# Tuning an antibody against a putative bacterial endonuclease

The starting design is an antibody Fv, a pair of variable domains called VH and VL, modelled against a putative endonuclease from bacteria.

Target sequence: MEDLYFVYIIYSPKINQFYIGSTNDLEARLRHHNSGATPSTKKGAPEWTIRYIEDFQTKSDALKREIQIKRKKSRKYIDFLISSAG

Starting design: VH: QVQLQQSGPRLVRPSQTLSLTCAISGDSISGRFLYWSWIRQSPSRGLEWLGRTLFQSTWYNDYAVSVKSRITVNPDTSRNQFTLQLNSVTPEDTALYYCARGGLKRRRNDPLDFGYWGQGTLVTVSS VL: QSALTQPASVSGSPGQSITISCTGTSSDDDDDDFVNWYQQHPDKAPKVLLYEINKRPSGVSSRFSGSKSGNTASLTISGLQAEDQADYHCSSPEGDTELVFGGGTKLTVL

Modelled complex:
Amino acid sequence: MEDLYFVYIIYSPKINQFYIGSTNDLEARLRHHNSGATPSTKKGAPEWTIRYIEDFQTKSDALKREIQIKRKKSRKYIDFLISSAG
Amino acid sequence: QVQLQQSGPRLVRPSQTLSLTCAISGDSISGRFLYWSWIRQSPSRGLEWLGRTLFQSTWYNDYAVSVKSRITVNPDTSRNQFTLQLNSVTPEDTALYYCARGGLKRRRNDPLDFGYWGQGTLVTVSS
Amino acid sequence: QSALTQPASVSGSPGQSITISCTGTSSDDDDDDFVNWYQQHPDKAPKVLLYEINKRPSGVSSRFSGSKSGNTASLTISGLQAEDQADYHCSSPEGDTELVFGGGTKLTVL
């Protein structure tokens, strides 16, 4: 039907860190992070879990939002977003 | 259609443990991208979010600071339900307790947080 | 105590517009748009009225609108009707992965 794009926040208790990214396939991207194949997230593998998701209709909108979240450079802001999910 | 059905005692003595159950139909407790939450309401404090559980390969819990030392939320996948356990209750825990479903996903056209609520259980804590 | 402040009560006559405030939301006025509003009639569970400040779920009248300025979110009800008489609650995320609700506002339609 419609293609969907996602901005996601994943967390690894192994390293107590969050990572922000975007994708059109959450399951495949999470498996890739947890396989250790992504250098930036390798240290947290295989304990990455999804804690927050935003849906977008276009890749451009998802990328803009990903950049916006990253520019905050704020753990407290990430906690705020995760709280908004209910 | 998703429905949340609550059960549990309506009277609990001080110092005992309050235990409530929320049974889910029309959805799976281990469903992707869902939170299962407990919220209570009293005339003096209004609505209070207590905590939630979610499944992402394993179970994760978040609890409100005010109750964190006393609360446990337990999922039960075999019965498709989740429970609230609140230890060492006092009369200040007297409230109308709700379970509710929230979601991890934000969608432009979806109502995300607490679109489904249980019927409510009034719990009185009194000797 | 609640980190979100709402007036305890407001009143209005049929056909008027009223506004309910919710103060103490996130202070940033950029893309933090996670204030929700819930309507609660007597003896019923709350229902989502608005989410993400001003988004209406299917079935919610356009008479309900929302806005946010600074750390204050507002719910506006235009064309007030008798069935709007209810309690209204705001919610906002707070740090440390908590969700907080305002104290609630009782709307009386005179």

All structures and binding effects here are predicted by computer, not measured in a laboratory. Numbering runs sequentially along each chain rather than following an antibody scheme. Binder residues carry a VH or VL label, and unlabelled residues belong to the target.

VH lies along the target strand running from Thr49 to Phe56, where its CDR-H3 loop makes backbone hydrogen bonds with Ile53 and Asp55. It also surrounds the last two residues, Ala85 and Gly86, and forms salt bridges with Glu27, Arg51 and Asp55. VL rests on the helix carrying Tyr77, Phe80 and Ser83.

Candidate 1. VH L54W and VH G102F together give a large predicted gain. VH Leu54 only grazes Arg51, whereas tryptophan lies against both Thr49 and Arg51. VH Gly102 hardly reaches Ala85, whereas phenylalanine covers Ala85 and Gly86. Both rings plausibly fill spare room, outweighing a lost backbone hydrogen bond to Ala85, though their contributions cannot be separated. Both substitutions are carried forward.

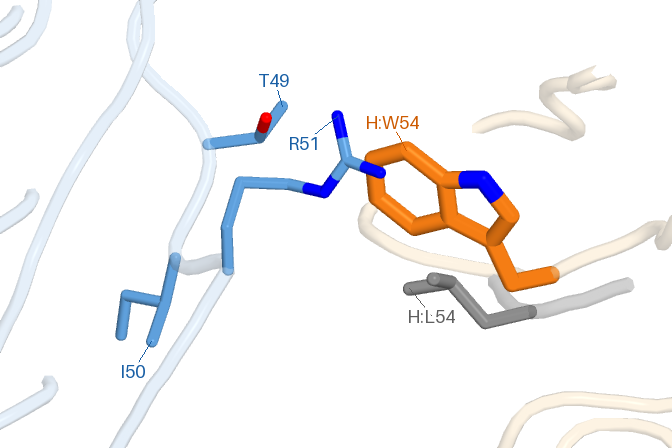
VH L54W near Thr49, Ile50 and Arg51, with the old side chain in gray, the new one in orange and target residues in blue. Each close-up shows one of several predicted models, with close polar atoms joined by dashes; only those that persist from model to model count as bonds in the text.

Candidate 2. VH R32T ranks lower than the best design so far. VH Arg32 forms a salt bridge with Glu27, which the short, neutral threonine scarcely reaches. Losing that charge pair is the likely cause, although VL also loses contacts with Lys76, Phe80 and Ser84. The arginine stays.

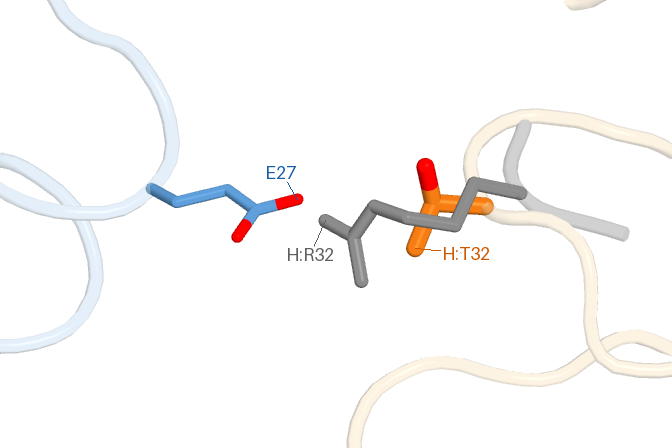
VH R32T beside the target's Glu27.

Candidate 3. With VH R52N and VH R106Y, the antibody is far less likely to bind, by the model. Beforehand, VH Arg52 sits against Gly86, while VH Arg106 touches Tyr52 and pairs its backbone with Ile53 and Asp55. The variant cannot be placed reliably on the target, so there are no new contacts to interpret. Neither substitution is kept.

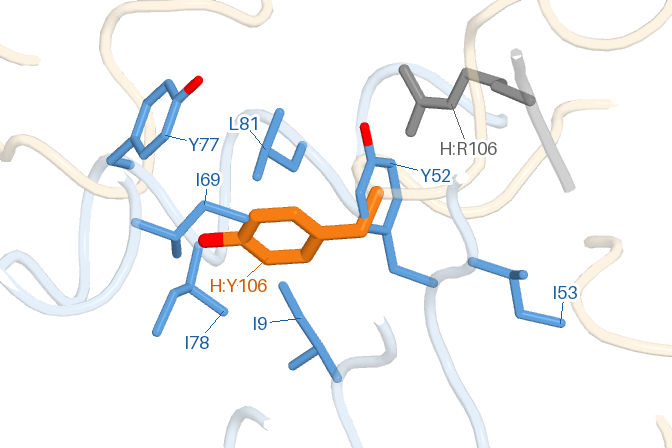
VH R106Y laid onto the earlier design's pose, with target residues including Tyr52, Ile53 and Leu81.

Candidate 4. Combining VH R32Y with VH Q56L brings a large predicted loss. Tyrosine touches Glu27 but cannot replace the salt bridge. VH Gln56 contacts Thr49 and hydrogen-bonds to the Ile50 backbone, while leucine, with no polar group, settles against Leu26, Glu27 and Ile50. The whole binder shifts, suggesting that one or both polar links help hold it in position. The pair is dropped.

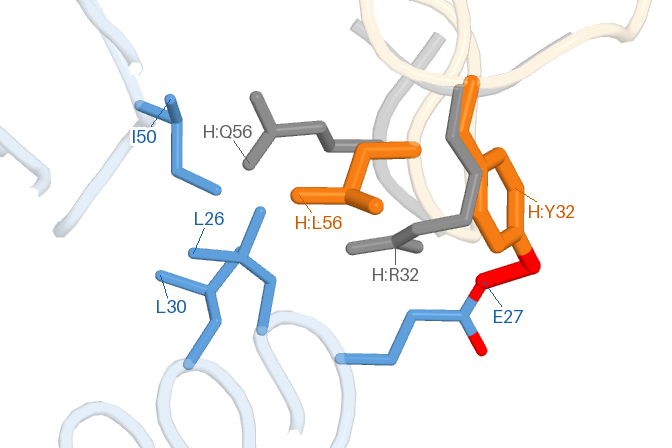
VH Q56L and VH R32Y near Leu26, Glu27, Leu30 and Ile50, with the old binder laid onto the new pose.

Candidate 5. VH R52N on its own is predicted to be very harmful. VH Arg52 lies close to the similarly charged Arg51, yet replacing it leaves no dependable binding arrangement. Its contact with Gly86, or its role in shaping that site, may outweigh any repulsion. This substitution is enough to account for candidate 3, leaving the effect of VH R106Y unknown. The arginine remains.

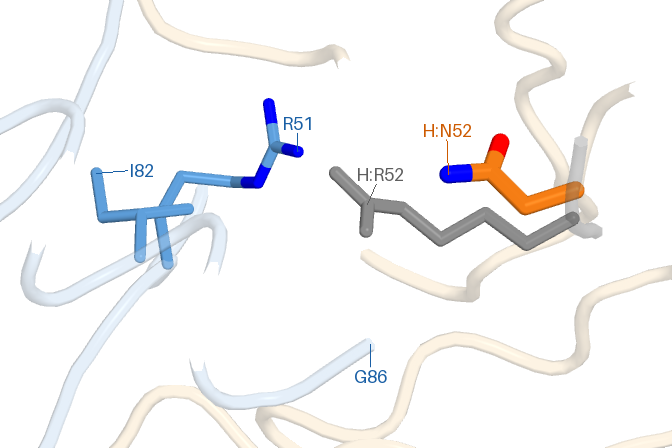
VH R52N laid onto the earlier design's pose, near Arg51, Ile82 and Gly86.

Candidate 6. VH F33Y is predicted to stabilize the complex. Phenylalanine rests on Ile50 and Ile53. Tyrosine keeps both contacts, adds Leu26 and hydrogen-bonds to Glu27. A ring tipped with a hydroxyl seems well suited to this hydrophobic patch with an acidic edge, and the candidate becomes the best design so far.

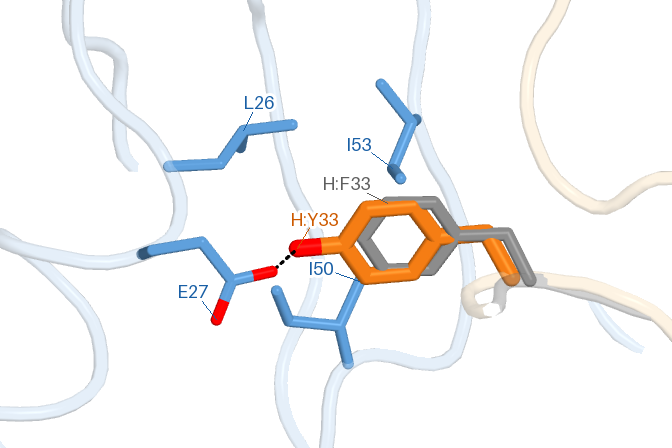
VH F33Y among Leu26, Glu27, Ile50 and Ile53.

Candidate 7. VH R108W leaves the ranking about the same. Tryptophan retains the arginine's contacts with Phe56 and Arg65, adds Glu54 and removes a positive charge near Arg65. That looks attractive, and the contacts do not explain why no gain follows. It is not adopted.

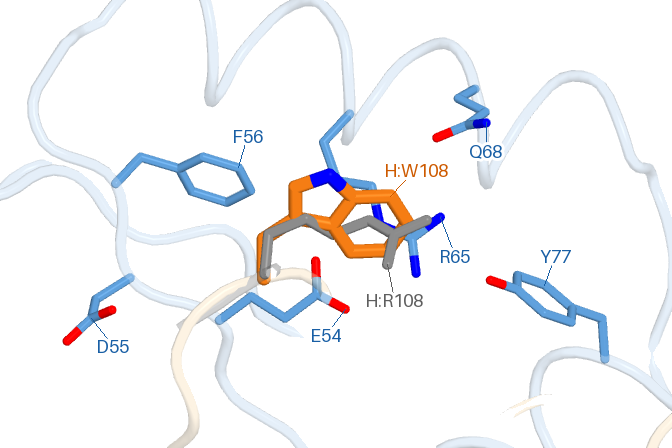
VH R108W with target residues including Glu54, Phe56 and Arg65.

Candidate 8. VH S37F is predicted to destabilize the complex severely. The small VH Ser37 hydrogen-bonds to the backbone of Gly86, and with phenylalanine the model finds no convincing placement. The ring cannot make that bond and probably crowds the end of the target chain. Serine is retained.

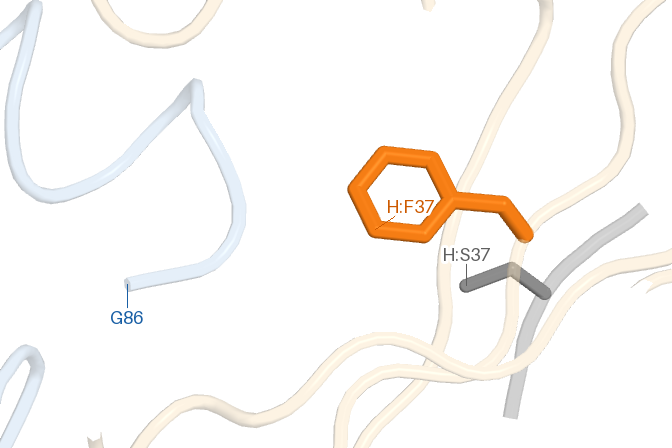
VH S37F beside the target's Gly86.

Candidate 9. VL P93A ranks higher. Proline touches Asp79 and Phe80, whereas alanine touches only Asp79, so the local contacts offer little explanation. Elsewhere, VL Thr97 comes against Asp79 and Ile82, and VH Tyr35 gains a hydrogen bond to the Arg51 backbone. Removing the rigid proline may let CDR-L3 settle differently. The alanine is carried forward.

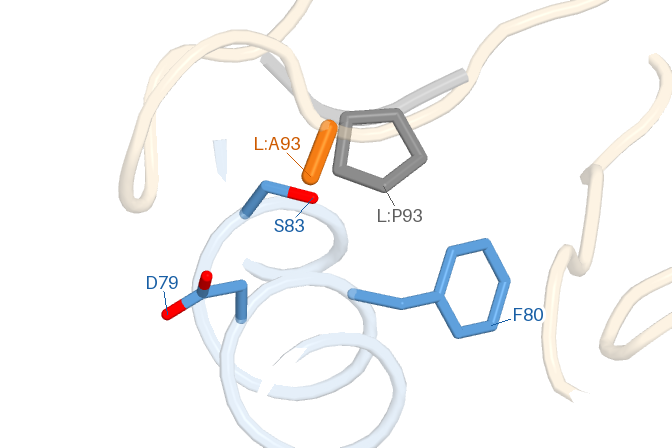
VL P93A near Asp79, Phe80 and Ser83.

Candidate 10. VH Y60W with VH F102H makes binding less likely, by the model. Each new ring keeps the old partners: Thr49 for VH Trp60, and Ala85 and Gly86 for VH His102. Among other changes, however, VH Ser37 loses its hydrogen bond to Gly86. The more polar histidine may suit this site less well, but either substitution could be responsible. Both are discarded.

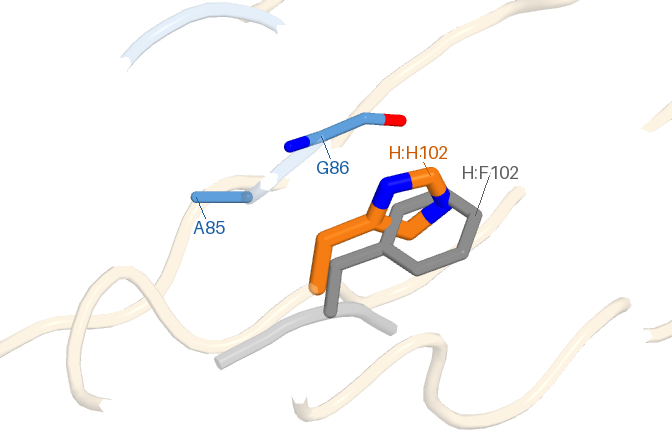
VH F102H next to Ala85 and Gly86.

Candidate 11. VL D32S and VL S92T together are predicted to be harmless, without helping. VL Ser32 gives up the aspartate's hydrogen bond to Ser74 and finds no lasting partner. VL Thr92, like the serine before it, only brushes Phe80 and Ser83. The Ser74 bond therefore looks dispensable. The best design so far is unchanged.

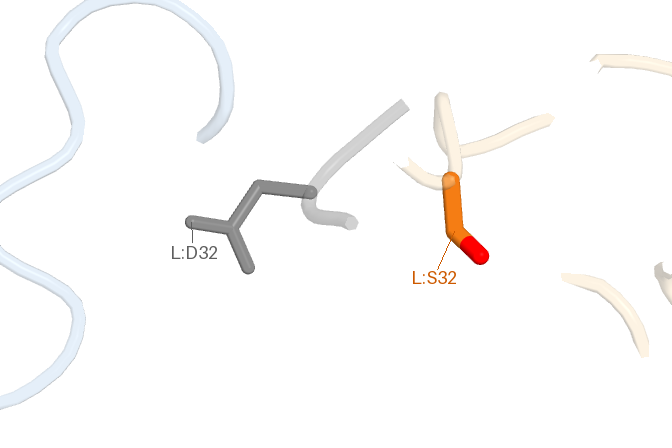
VL D32S, with the old binder laid onto the new pose and no target residue close enough to draw.

Candidate 12. VL D96S produces no clear predicted change. Serine removes a negative charge near Asp79, touches that residue and makes a backbone hydrogen bond to Ser83. Neighbouring residues also bond to Ser83, but VH loses contacts along the target strand, so gains and losses may cancel. The aspartate stays.

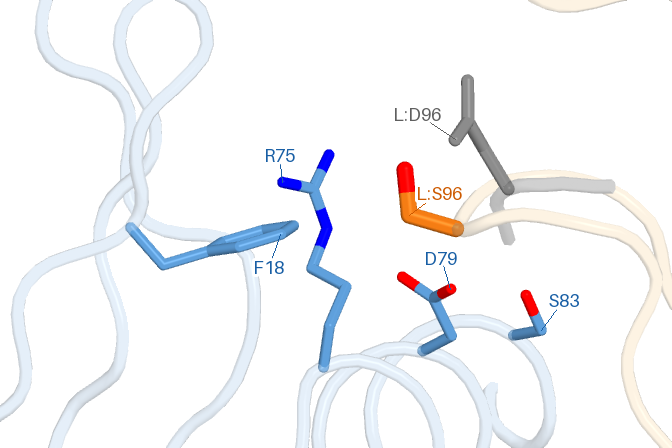
VL D96S with Phe18, Arg75, Asp79 and Ser83.

Candidate 13. The pair VH G103S and VH L104A is predicted to be helpful. Serine, like glycine, makes only glancing contact with Ala85. Alanine sheds the leucine's packing against Arg51, Tyr52 and Ile53 but preserves the backbone bond to Ile53, and VH Arg106 gains a hydrogen bond to the Ser84 backbone. The benefit may lie in how the loop sits, though neither substitution can be credited alone. Both are kept.

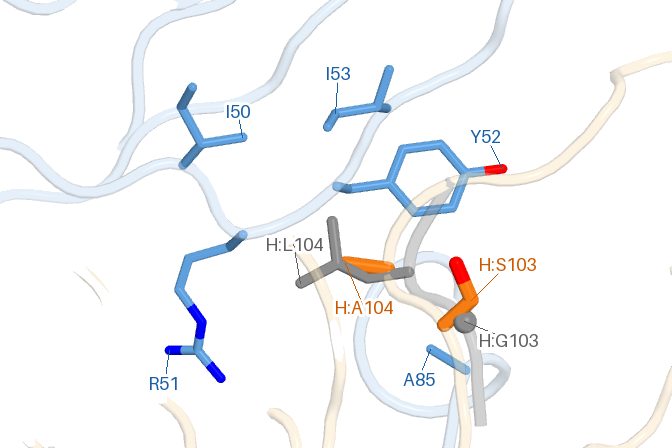
VH L104A and VH G103S near Ile50, Arg51, Tyr52, Ile53 and Ala85.

Candidate 14. VH W54S plus VL E52Y ranks far lower. VH Trp54 covers Thr49 and Arg51, while VL Glu52 forms a salt bridge with Arg65, hydrogen-bonds to Tyr77 and touches Phe80. The variant has no trustworthy modelled position. Losing the broad ring, the charge pair or both could explain this, and neither substitution goes forward.

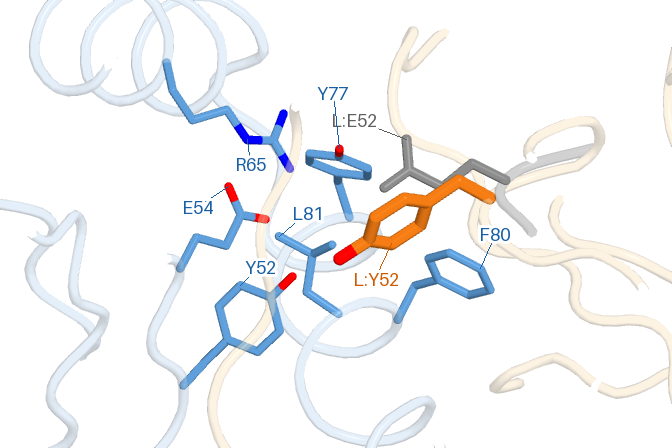
VL E52Y laid onto the earlier design's pose, with target residues including Arg65, Tyr77 and Phe80.

Candidate 15. VH Y33V gives a predicted loss. Valine still touches Ile53 and picks up Glu54 and Asp55, but it loses Leu26 and the hydrogen bond to Glu27. Tyrosine now outranks both phenylalanine and valine here, which points to the value of its reach and hydroxyl. It stays in place.

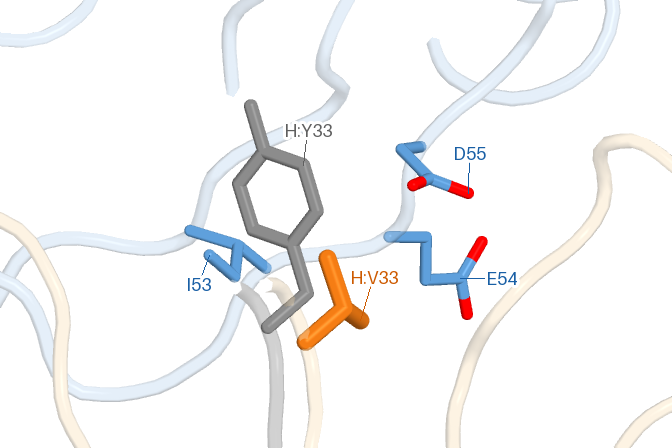
VH Y33V near Ile53, Glu54 and Asp55, with the old binder laid onto the new pose.

The best design overall is candidate 13, which carries VH F33Y, L54W, G102F, G103S and L104A, together with VL P93A. It ranks far higher than the start, and its interface is predicted with confidence.

Final design: VH: QVQLQQSGPRLVRPSQTLSLTCAISGDSISGRYLYWSWIRQSPSRGLEWLGRTWFQSTWYNDYAVSVKSRITVNPDTSRNQFTLQLNSVTPEDTALYYCARFSAKRRRNDPLDFGYWGQGTLVTVSS VL: QSALTQPASVSGSPGQSITISCTGTSSDDDDDDFVNWYQQHPDKAPKVLLYEINKRPSGVSSRFSGSKSGNTASLTISGLQAEDQADYHCSSAEGDTELVFGGGTKLTVL

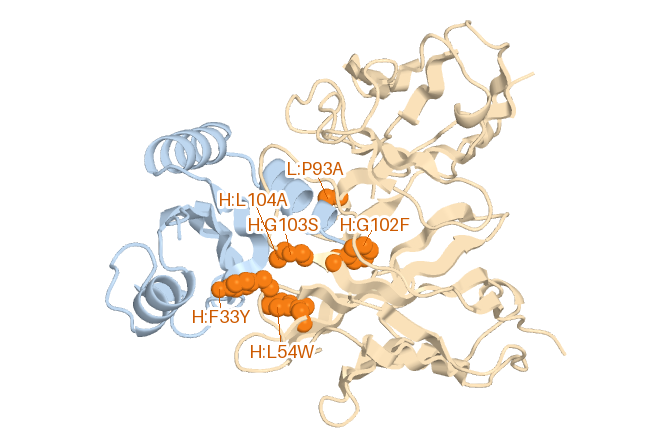
The final complex, with the target in pale blue, the binder in pale orange and side chains that differ from the start as orange spheres.

Against this target, the predictions favor a close fit around Ala85 and Gly86, with a small hydrogen-bonding serine at VH 37 and a long arginine at VH 52. They also favor aromatic rings in VH Phe102, at the same site, and VH Trp54, over Thr49 and Arg51, although that evidence comes from paired substitutions. Glu27 is best met by the positive charge of VH Arg32 and the hydroxyl of VH Tyr33.

Along the target strand, the favored design pairs the CDR-H3 backbone with Ile53 and Asp55, and alanine suffices at VH 104. On the helical face, the model prefers alanine to proline at VL 93, and the acidic VL Glu52 opposite Arg65 is probably worth keeping.

The predictions argue against bulk at VH 37 and against trading the arginines at VH 32 and VH 52 for short, neutral side chains. Nor do they reward removing a charge simply because a like charge is nearby: doing so makes little difference at VH 108 and VL 96, and brings a large predicted loss at VH 52.